Engineer: Which surface does this antibody Fv cover? Its target is coenzyme PQQ synthesis protein D (PqqD) from Desulfofustis.

Target: MKNTAVPVVNPDYLVEQFDNEVVLFSLNGAEVVALNQTAHLVWRLCHEDLTVQEMIDLLSDTYPGQAEEIRADVLAALEKMAEHGIIELSDGS

Starting design: VH: EVKLVESGGDLVKPGGSLKLSCAASGFTLSSYRVSWVRQTPDKRLEWVATILGRRGATYYPDSVKGRFTISRDNAKNTLYLQIDSLKSEDTAIYFCARTDALTMDVYWGQGTSVTVSS VL: DIVMTQSPATLSVTPGDRVSLSCRASQTVVNELHWYQQKSHESPRLLIKFASTLVSGIPSRFSGSGSGSDFTLSINSVEPEDVGVYYCQNDLGRTTTFGGGTKLEIK

The predicted pose of the binder on its target:
């Protein structure tokens, strides 16, 4: 996953909350994806027109001392959401 | 220090046009989500336009789409709102606002007053 | 569009009263719900973000609760300077919607 890629949210997903879970599901498919707290935050940031690297930098500036953990968590969340079609990665080239 | 200053509000006739300005200082305008929010005389708050970050994507509610255009001049660090085909319901105080994407902290300007009257 | 419904429209109270302001969203906003206070002739001021997080510098008598679609702003002992209009705001996704406001006034 390129650090210069820009995640773009698929508008065909709805947000729901079931007790302690945030869930995205597609309007026209059977896709259901549960988001943990980190993935929900990353999904929110995907609405801000940020590159993957900008997203990591913003979080690392906010939570210093956790930079490696933050990078790994952001990449894992983006990969999961891309696999389910929740986001698309726009190549800046 | 983050600061936003609106200007350009005026008394205008229905059917006219007006361009509002929001001068930003203490941050780079093109790096943030910046919006226009209006407050009508009955004190209701209504979001009317947003411009996003580096690529400048724009978003509007249906109530103003086609009449309102948000833009910015990055060299002047200034946000604009073009309002065309003015209607009496456009009478409001217009605020610009910057929202931090992560913390949701919001910085508001002081507002500029628009009155649409025959 | 998400519709934010606030109730009551007006609260008339005595200083020292405990009050609760209601905000209901037409669909879940999870915790992407924020509360503002606006005093006369001022810009709105953020009080509570993410349903329950008190903003730095805001008095501890203010608190927020709820999640999903039903939210409450509480003031545990109203003071005269709390007069104003209170708005809830949803910021889920790329759009922003405000409730119609609750006016708090002193009897």
């Amino acid at each position: 996953m390129k650090n210069t890629a820009v995640p773009v949210v698929n508008p065909d997903y709805l947000v729901e909350q079931f007790d302690n879970e945030v869930v995205l599901f597609s309007l026209n498919g059977a896709e259901v994806v549960a988001l943990n707290q980190t993935a929900h935050l990353v999904w929110r940031l995907c609405h801000e027109d940020l590159t993957v690297q900008e997203m990591i930098d913003l979080l690392s500036d906010t939570y210093p001392g956790q930079a490696e953990e933050i990078r790994a968590d952001v990449l894992a969340a983006l990969e999961k959401m891309a696999e389910h079609g929740i986001i698309e990665l726009s190549d800046g080239s | 220090e983050v600061k936003l200053v609106e200007s350009g509000g005026d008394l205008v006739k229905p059917g006219g046009s007006l361009k509002l300005s929001c001068a930003a200082s203490g941050f780079t305008l093109s790096s943030y989500r910046v919006s226009w929010v209006r407050q009508t005389p009955d004190k209701r708050l209504e979001w009317v336009a947003t411009i996003l970050g580096r690529r400048g994507a724009t978003y509007y509610p249906d109530s103003v789409k086609g009449r309102f255009t948000i833009s910015r001049d990055n060299a002047k660090n200034t946000l604009y709102l073009q309002i065309d085909s003015l209607k009496s319901e456009d009478t409001a105080i217009y605020f610009c606002a910057r929202t931090d994407a992560l913390t949701m902290d919001v910085y508001w300007g002081q507002g500029t007053s628009v009155t649409v009257s025959s | 569009d998400i519709v934010m419904t606030q109730s009551p429209a007006t609260l008339s109270v005595t200083p020292g009263d405990r009050v609760s302001l209601s905000c209901r969203a037409s669909q879940t906003v999870v915790n992407e719900l924020h509360w503002y206070q606006q005093k006369s002739h001022e810009s709105p001021r953020l009080l509570i973000k993410f349903a329950s997080t008190l903003v730095s510098g805001i008095p501890s008598r203010f608190s927020g609760s709820g999640s999903g679609s039903d939210f409450t702003l509480s003031i545990n002992s109203v003071e005269p300077e709390d007069v104003g209009v209170y708005y809830c705001q949803n910021d889920l996704g790329r759009t922003t919607t405000f409730g119609g406001g609750t006016k708090l006034e002193i009897k």

Analyst: It covers two helices, the acidic loop between them and neighbouring strands. All structures and outcomes here are computed, not measured. Numbering is sequential along each chain. Binder residues are marked heavy or light, and unmarked residues are the target's.

Engineer: The first step is heavy L52T + light R94I. The leucine rests against target D49, the arginine against H47. What happens?

Analyst: No real change is expected, so the start remains the working design. The threonine adds a hydrogen bond to D49, while the isoleucine only grazes H47 and E48. Gain and loss may cancel.

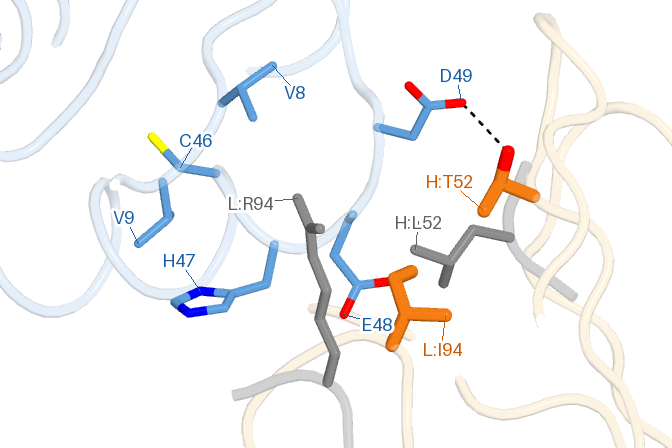
Heavy L52T + light R94I near target H47, E48 and D49, with old side chains gray, new ones orange and target residues blue. Only one of the repeated predictions is pictured each time, with dashes for its possible hydrogen bonds; the description keeps to bonds found in a majority of the models.

Engineer: And heavy R55N + heavy L102Y? The arginine forms a salt bridge with D49. The leucine, in CDR-H3, sits among L41, L58, L59 and T62, its backbone hydrogen-bonded to R44.

Analyst: This is expected to hurt badly and is dropped. No reliable pose emerges. Tyrosine may crowd that hydrophobic pocket, and losing the charge pair may also matter.

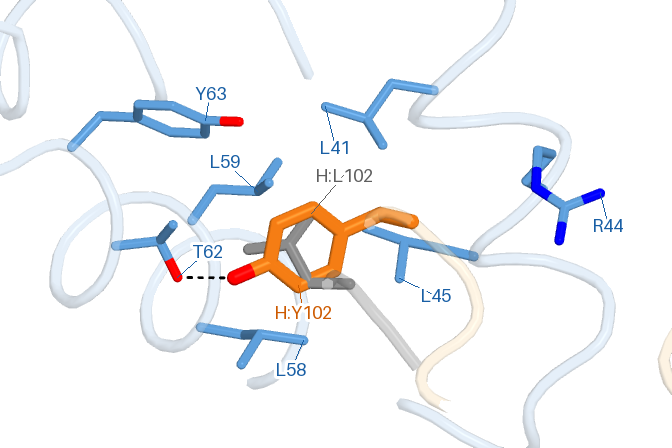
Heavy L102Y among target L41, L58, L59 and T62.

Engineer: Heavy R54F replaces a CDR-H2 arginine that pairs with E54.

Analyst: It comes out neutral and is left behind. Phenylalanine finds no lasting contact, while heavy R55 gains a hydrogen bond to the D49 backbone. The lost salt bridge seems dispensable.

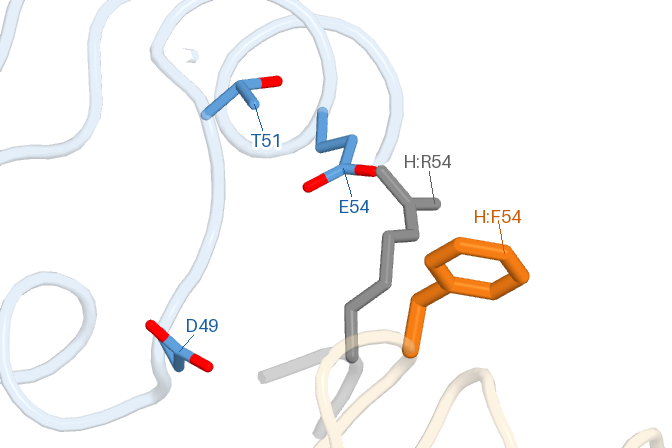
Heavy R54F near target D49, T51 and E54.

Engineer: What about light L92F, where the CDR-L3 leucine lies against V15 and W43?

Analyst: Little difference is predicted, and leucine stays. The ring touches the same residues, suggesting either hydrophobic side chain serves.

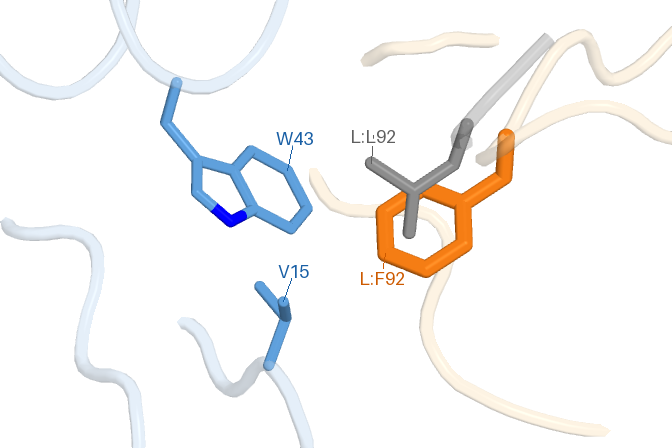
Light L92F beside target V15 and W43.

Engineer: Heavy L102F + light L92Y changes both the leucine by L58 and L59 and the one by W43.

Analyst: The pair is expected to hurt severely and is discarded, with no dependable pose to inspect. Since light position 92 tolerates phenylalanine, I suspect the ring at heavy 102, though neither edit is isolated.

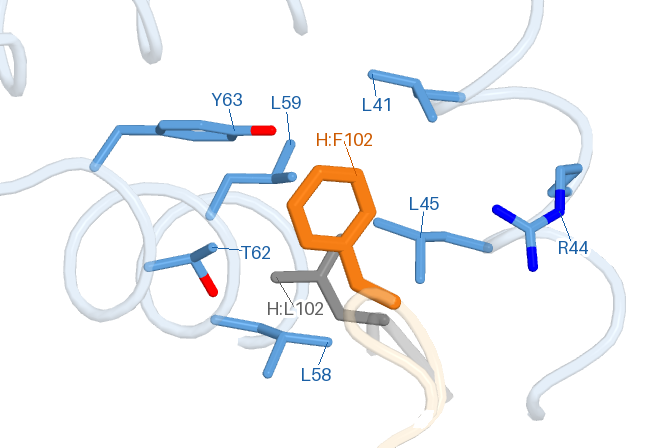
Heavy L102F among target L41, L58, L59 and T62.

Engineer: In light G93A + light R94G, the original glycine brushes H47 and the arginine leans on it.

Analyst: The prediction is level, so neither is kept. Light position 94 loses its contact, but the alanine and light L92 now meet H47, perhaps compensating.

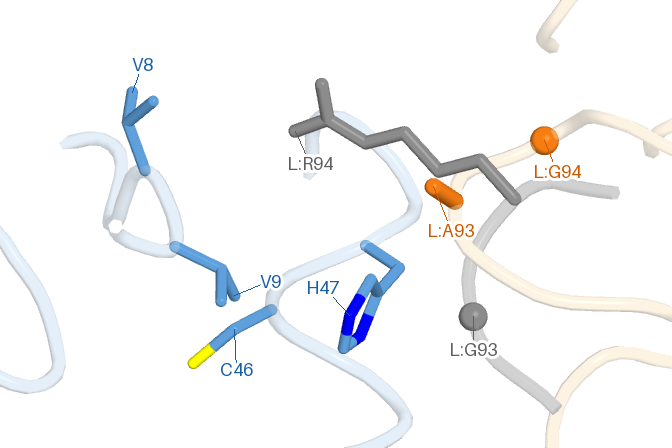
Light G93A + light R94G near target C46 and H47.

Engineer: Heavy T28S alters a CDR-H1 residue with no stable target contact.

Analyst: It should make no difference, and threonine remains. Serine also stays off the target. Heavy L102 picks up L45, without evident benefit.

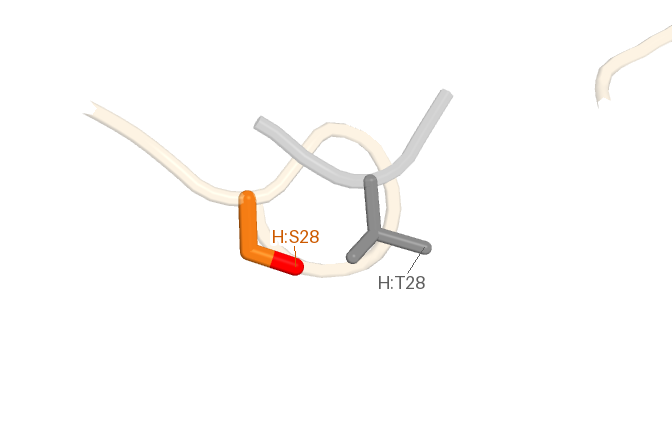
Heavy T28S, with no target residue close enough to draw.

Engineer: How does light R94T fare, replacing that arginine against H47?

Analyst: About the same, so it is not adopted. Threonine still touches H47, and heavy R54 settles against E54. A positive charge appears unnecessary at light 94.

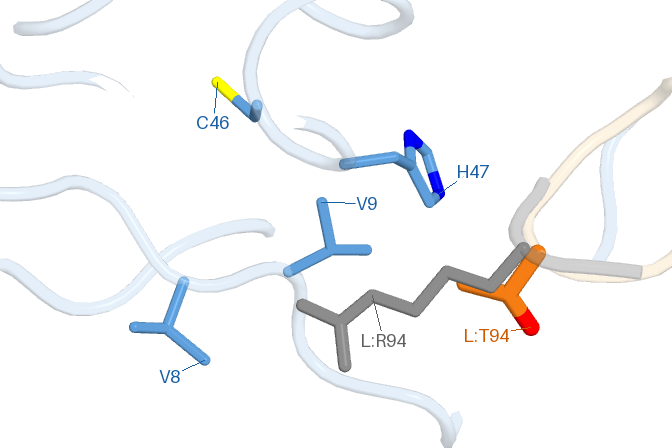
Light R94T near target V8, V9 and H47.

Engineer: Heavy L52I moves a branch on the side chain touching D49.

Analyst: That is expected to hurt, and leucine is retained. Isoleucine contacts E48, L50 and L58 instead. Its shape may shift how the loop sits, but branching near the backbone is an incomplete explanation, since threonine is tolerated in the first step.

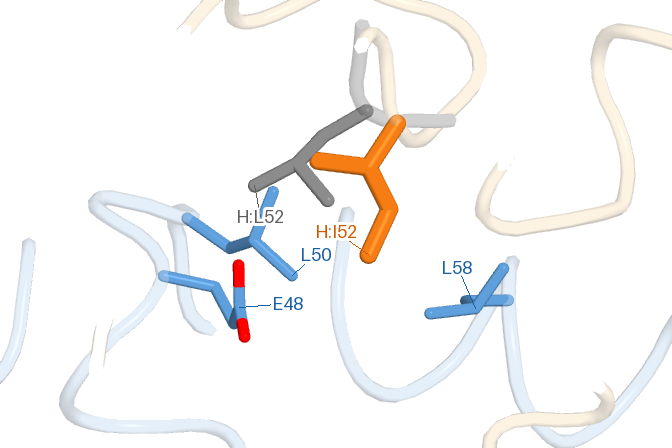
Heavy L52I by target E48, L50 and L58, with the old binder laid onto the new pose.

Engineer: Take heavy A101V + light E32H. The alanine touches E48 and bonds to R44 through its backbone. The glutamate lies against R44 in a salt bridge.

Analyst: Together they are expected to help, and both enter the working design. Valine keeps alanine's contacts. Histidine stays against R44 and hydrogen-bonds to H40, while light R94 gains a bond to the H47 backbone. These bonds and valine's added bulk may outweigh the lost salt bridge, but the credit cannot be divided.

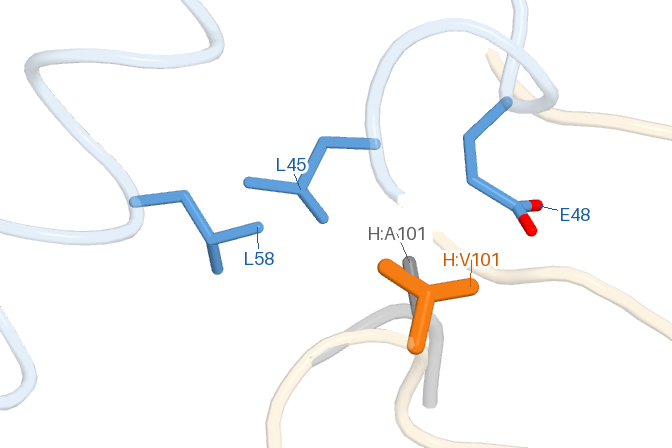
Heavy A101V beside target L45, E48 and L58.

Engineer: From there, what does light L92H do? That leucine now rests on W43.

Analyst: It is expected to hurt and is set aside. Histidine holds no steady contact, and light T28 loses E16. A more polar ring probably suits this patch less than leucine or phenylalanine does.

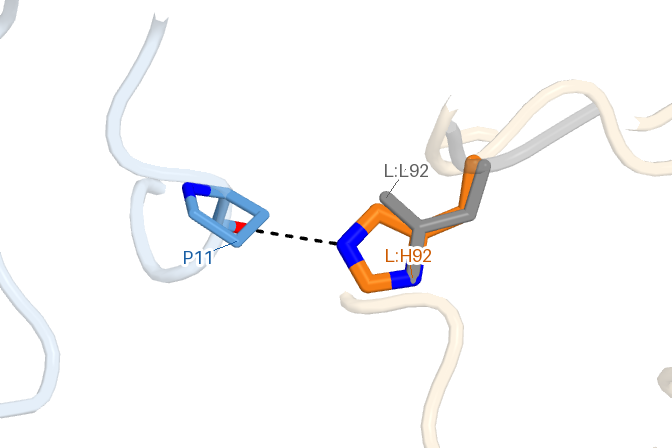
Light L92H near target P11, with the old binder overlaid on the new pose.

Engineer: Heavy G53Q adds a side chain where CDR-H2 has no regular contact.

Analyst: This edit is expected to help and is carried forward. Glutamine reaches L50, and heavy R54 comes to lie against E54. The likely gain is covering surface that glycine cannot reach.

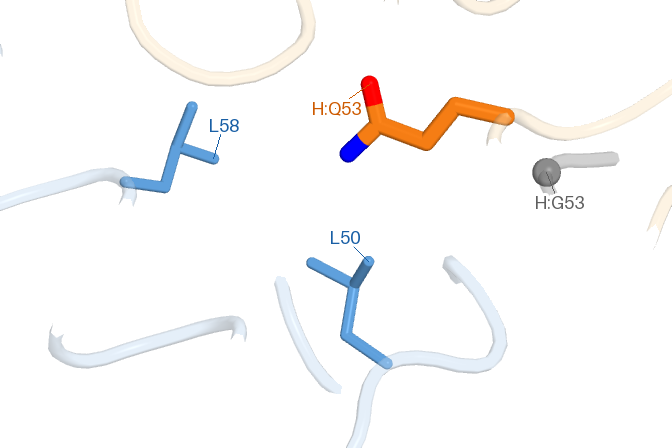
Heavy G53Q beside target L50 and L58.

Engineer: Heavy L102V shortens the leucine currently touching L58, L59 and T62.

Analyst: Valine is expected to help, so it joins the working design. It keeps those neighbours, adds Y63 and recovers the backbone hydrogen bond to R44 seen at the start. A compact side chain may let the loop seat better, which would also fit the results with aromatic rings here.

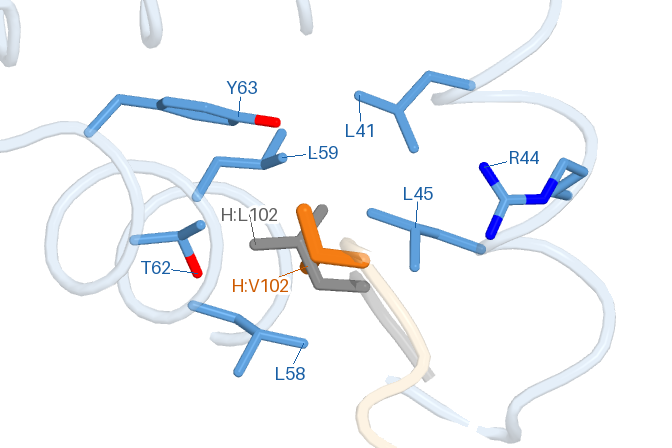
Heavy L102V among target R44, L58, L59, T62 and Y63.

Engineer: What of heavy R54F in this setting, with the arginine lying against E54?

Analyst: Again the forecast is neutral, and arginine stays. The ring now touches L50, E54 and L58, and heavy Q53 bonds to the E48 backbone. These added contacts do not explain the flat result.

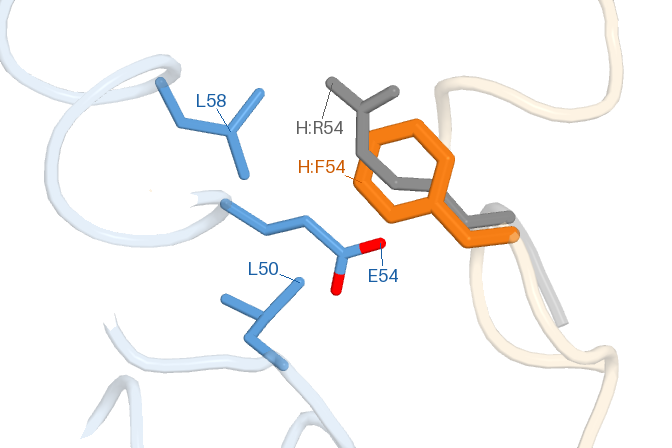
Heavy R54F beside target L50, E54 and L58.

Engineer: And heavy L52P + heavy R55K? The leucine now touches E48. The arginine forms salt bridges with D49 and E54 and bonds to the D49 backbone.

Analyst: The combination is expected to hurt and is not kept. Proline only skims E48 and D49, and lysine finds no stable partner. Heavy R54 touches D49 and pairs with E54, and heavy Y59 bonds to D49, apparently without making up the loss. Lysine may not reproduce arginine's bonding, or proline may distort the loop.

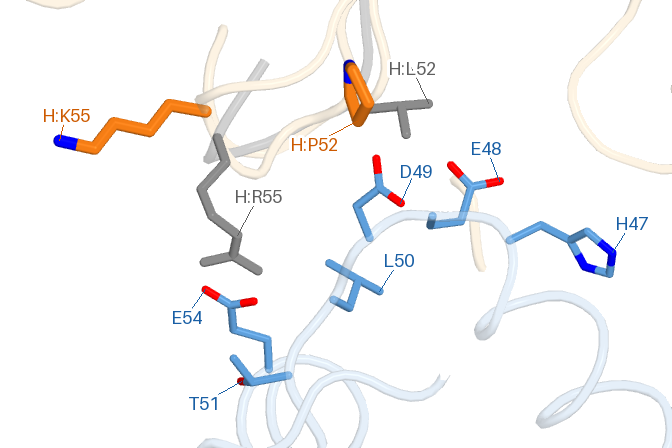
Heavy L52P + heavy R55K near target E48, D49 and E54.

Engineer: Which design comes out best overall?

Analyst: The one carrying heavy G53Q + heavy A101V + heavy L102V + light E32H. Together these are expected to help greatly relative to the start, and the interface is confidently modelled.

Final design: VH: EVKLVESGGDLVKPGGSLKLSCAASGFTLSSYRVSWVRQTPDKRLEWVATILQRRGATYYPDSVKGRFTISRDNAKNTLYLQIDSLKSEDTAIYFCARTDVVTMDVYWGQGTSVTVSS VL: DIVMTQSPATLSVTPGDRVSLSCRASQTVVNHLHWYQQKSHESPRLLIKFASTLVSGIPSRFSGSGSGSDFTLSINSVEPEDVGVYYCQNDLGRTTTFGGGTKLEIK

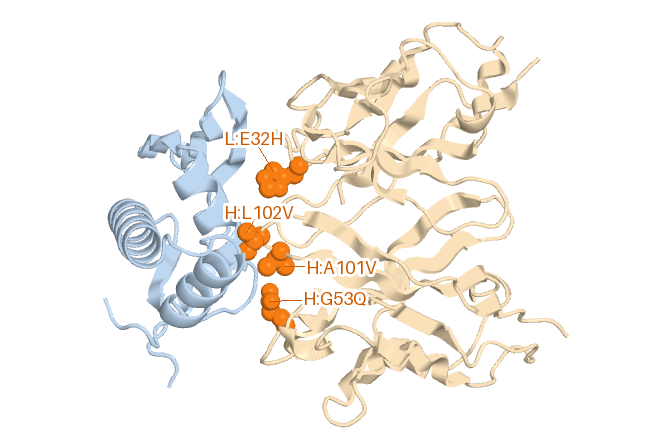
The whole final complex, with the target pale blue, the binder pale orange and side chains that differ from the start as orange spheres.

Engineer: So what does this target want?

Analyst: The predictions favor compact hydrophobic residues at heavy 101 and 102, with backbones bonded to R44 and the latter tucked against L58, L59, T62 and Y63. The acidic residues take arginines, with heavy R33 at E48 and heavy R55 at D49 and E54. Nearby, leucine suits heavy 52, and glutamine at heavy 53 covers L50.

On the other side, light V30 covers the strands, light H32 meets H40 and R44, and light 92 needs a hydrophobic side chain against W43. Heavy 54 and light 94 are forgiving. The predictions argue against isoleucine at heavy 52 and histidine at light 92. From paired edits only, they also discourage aromatic rings at heavy 102, proline at heavy 52 and replacing heavy R55.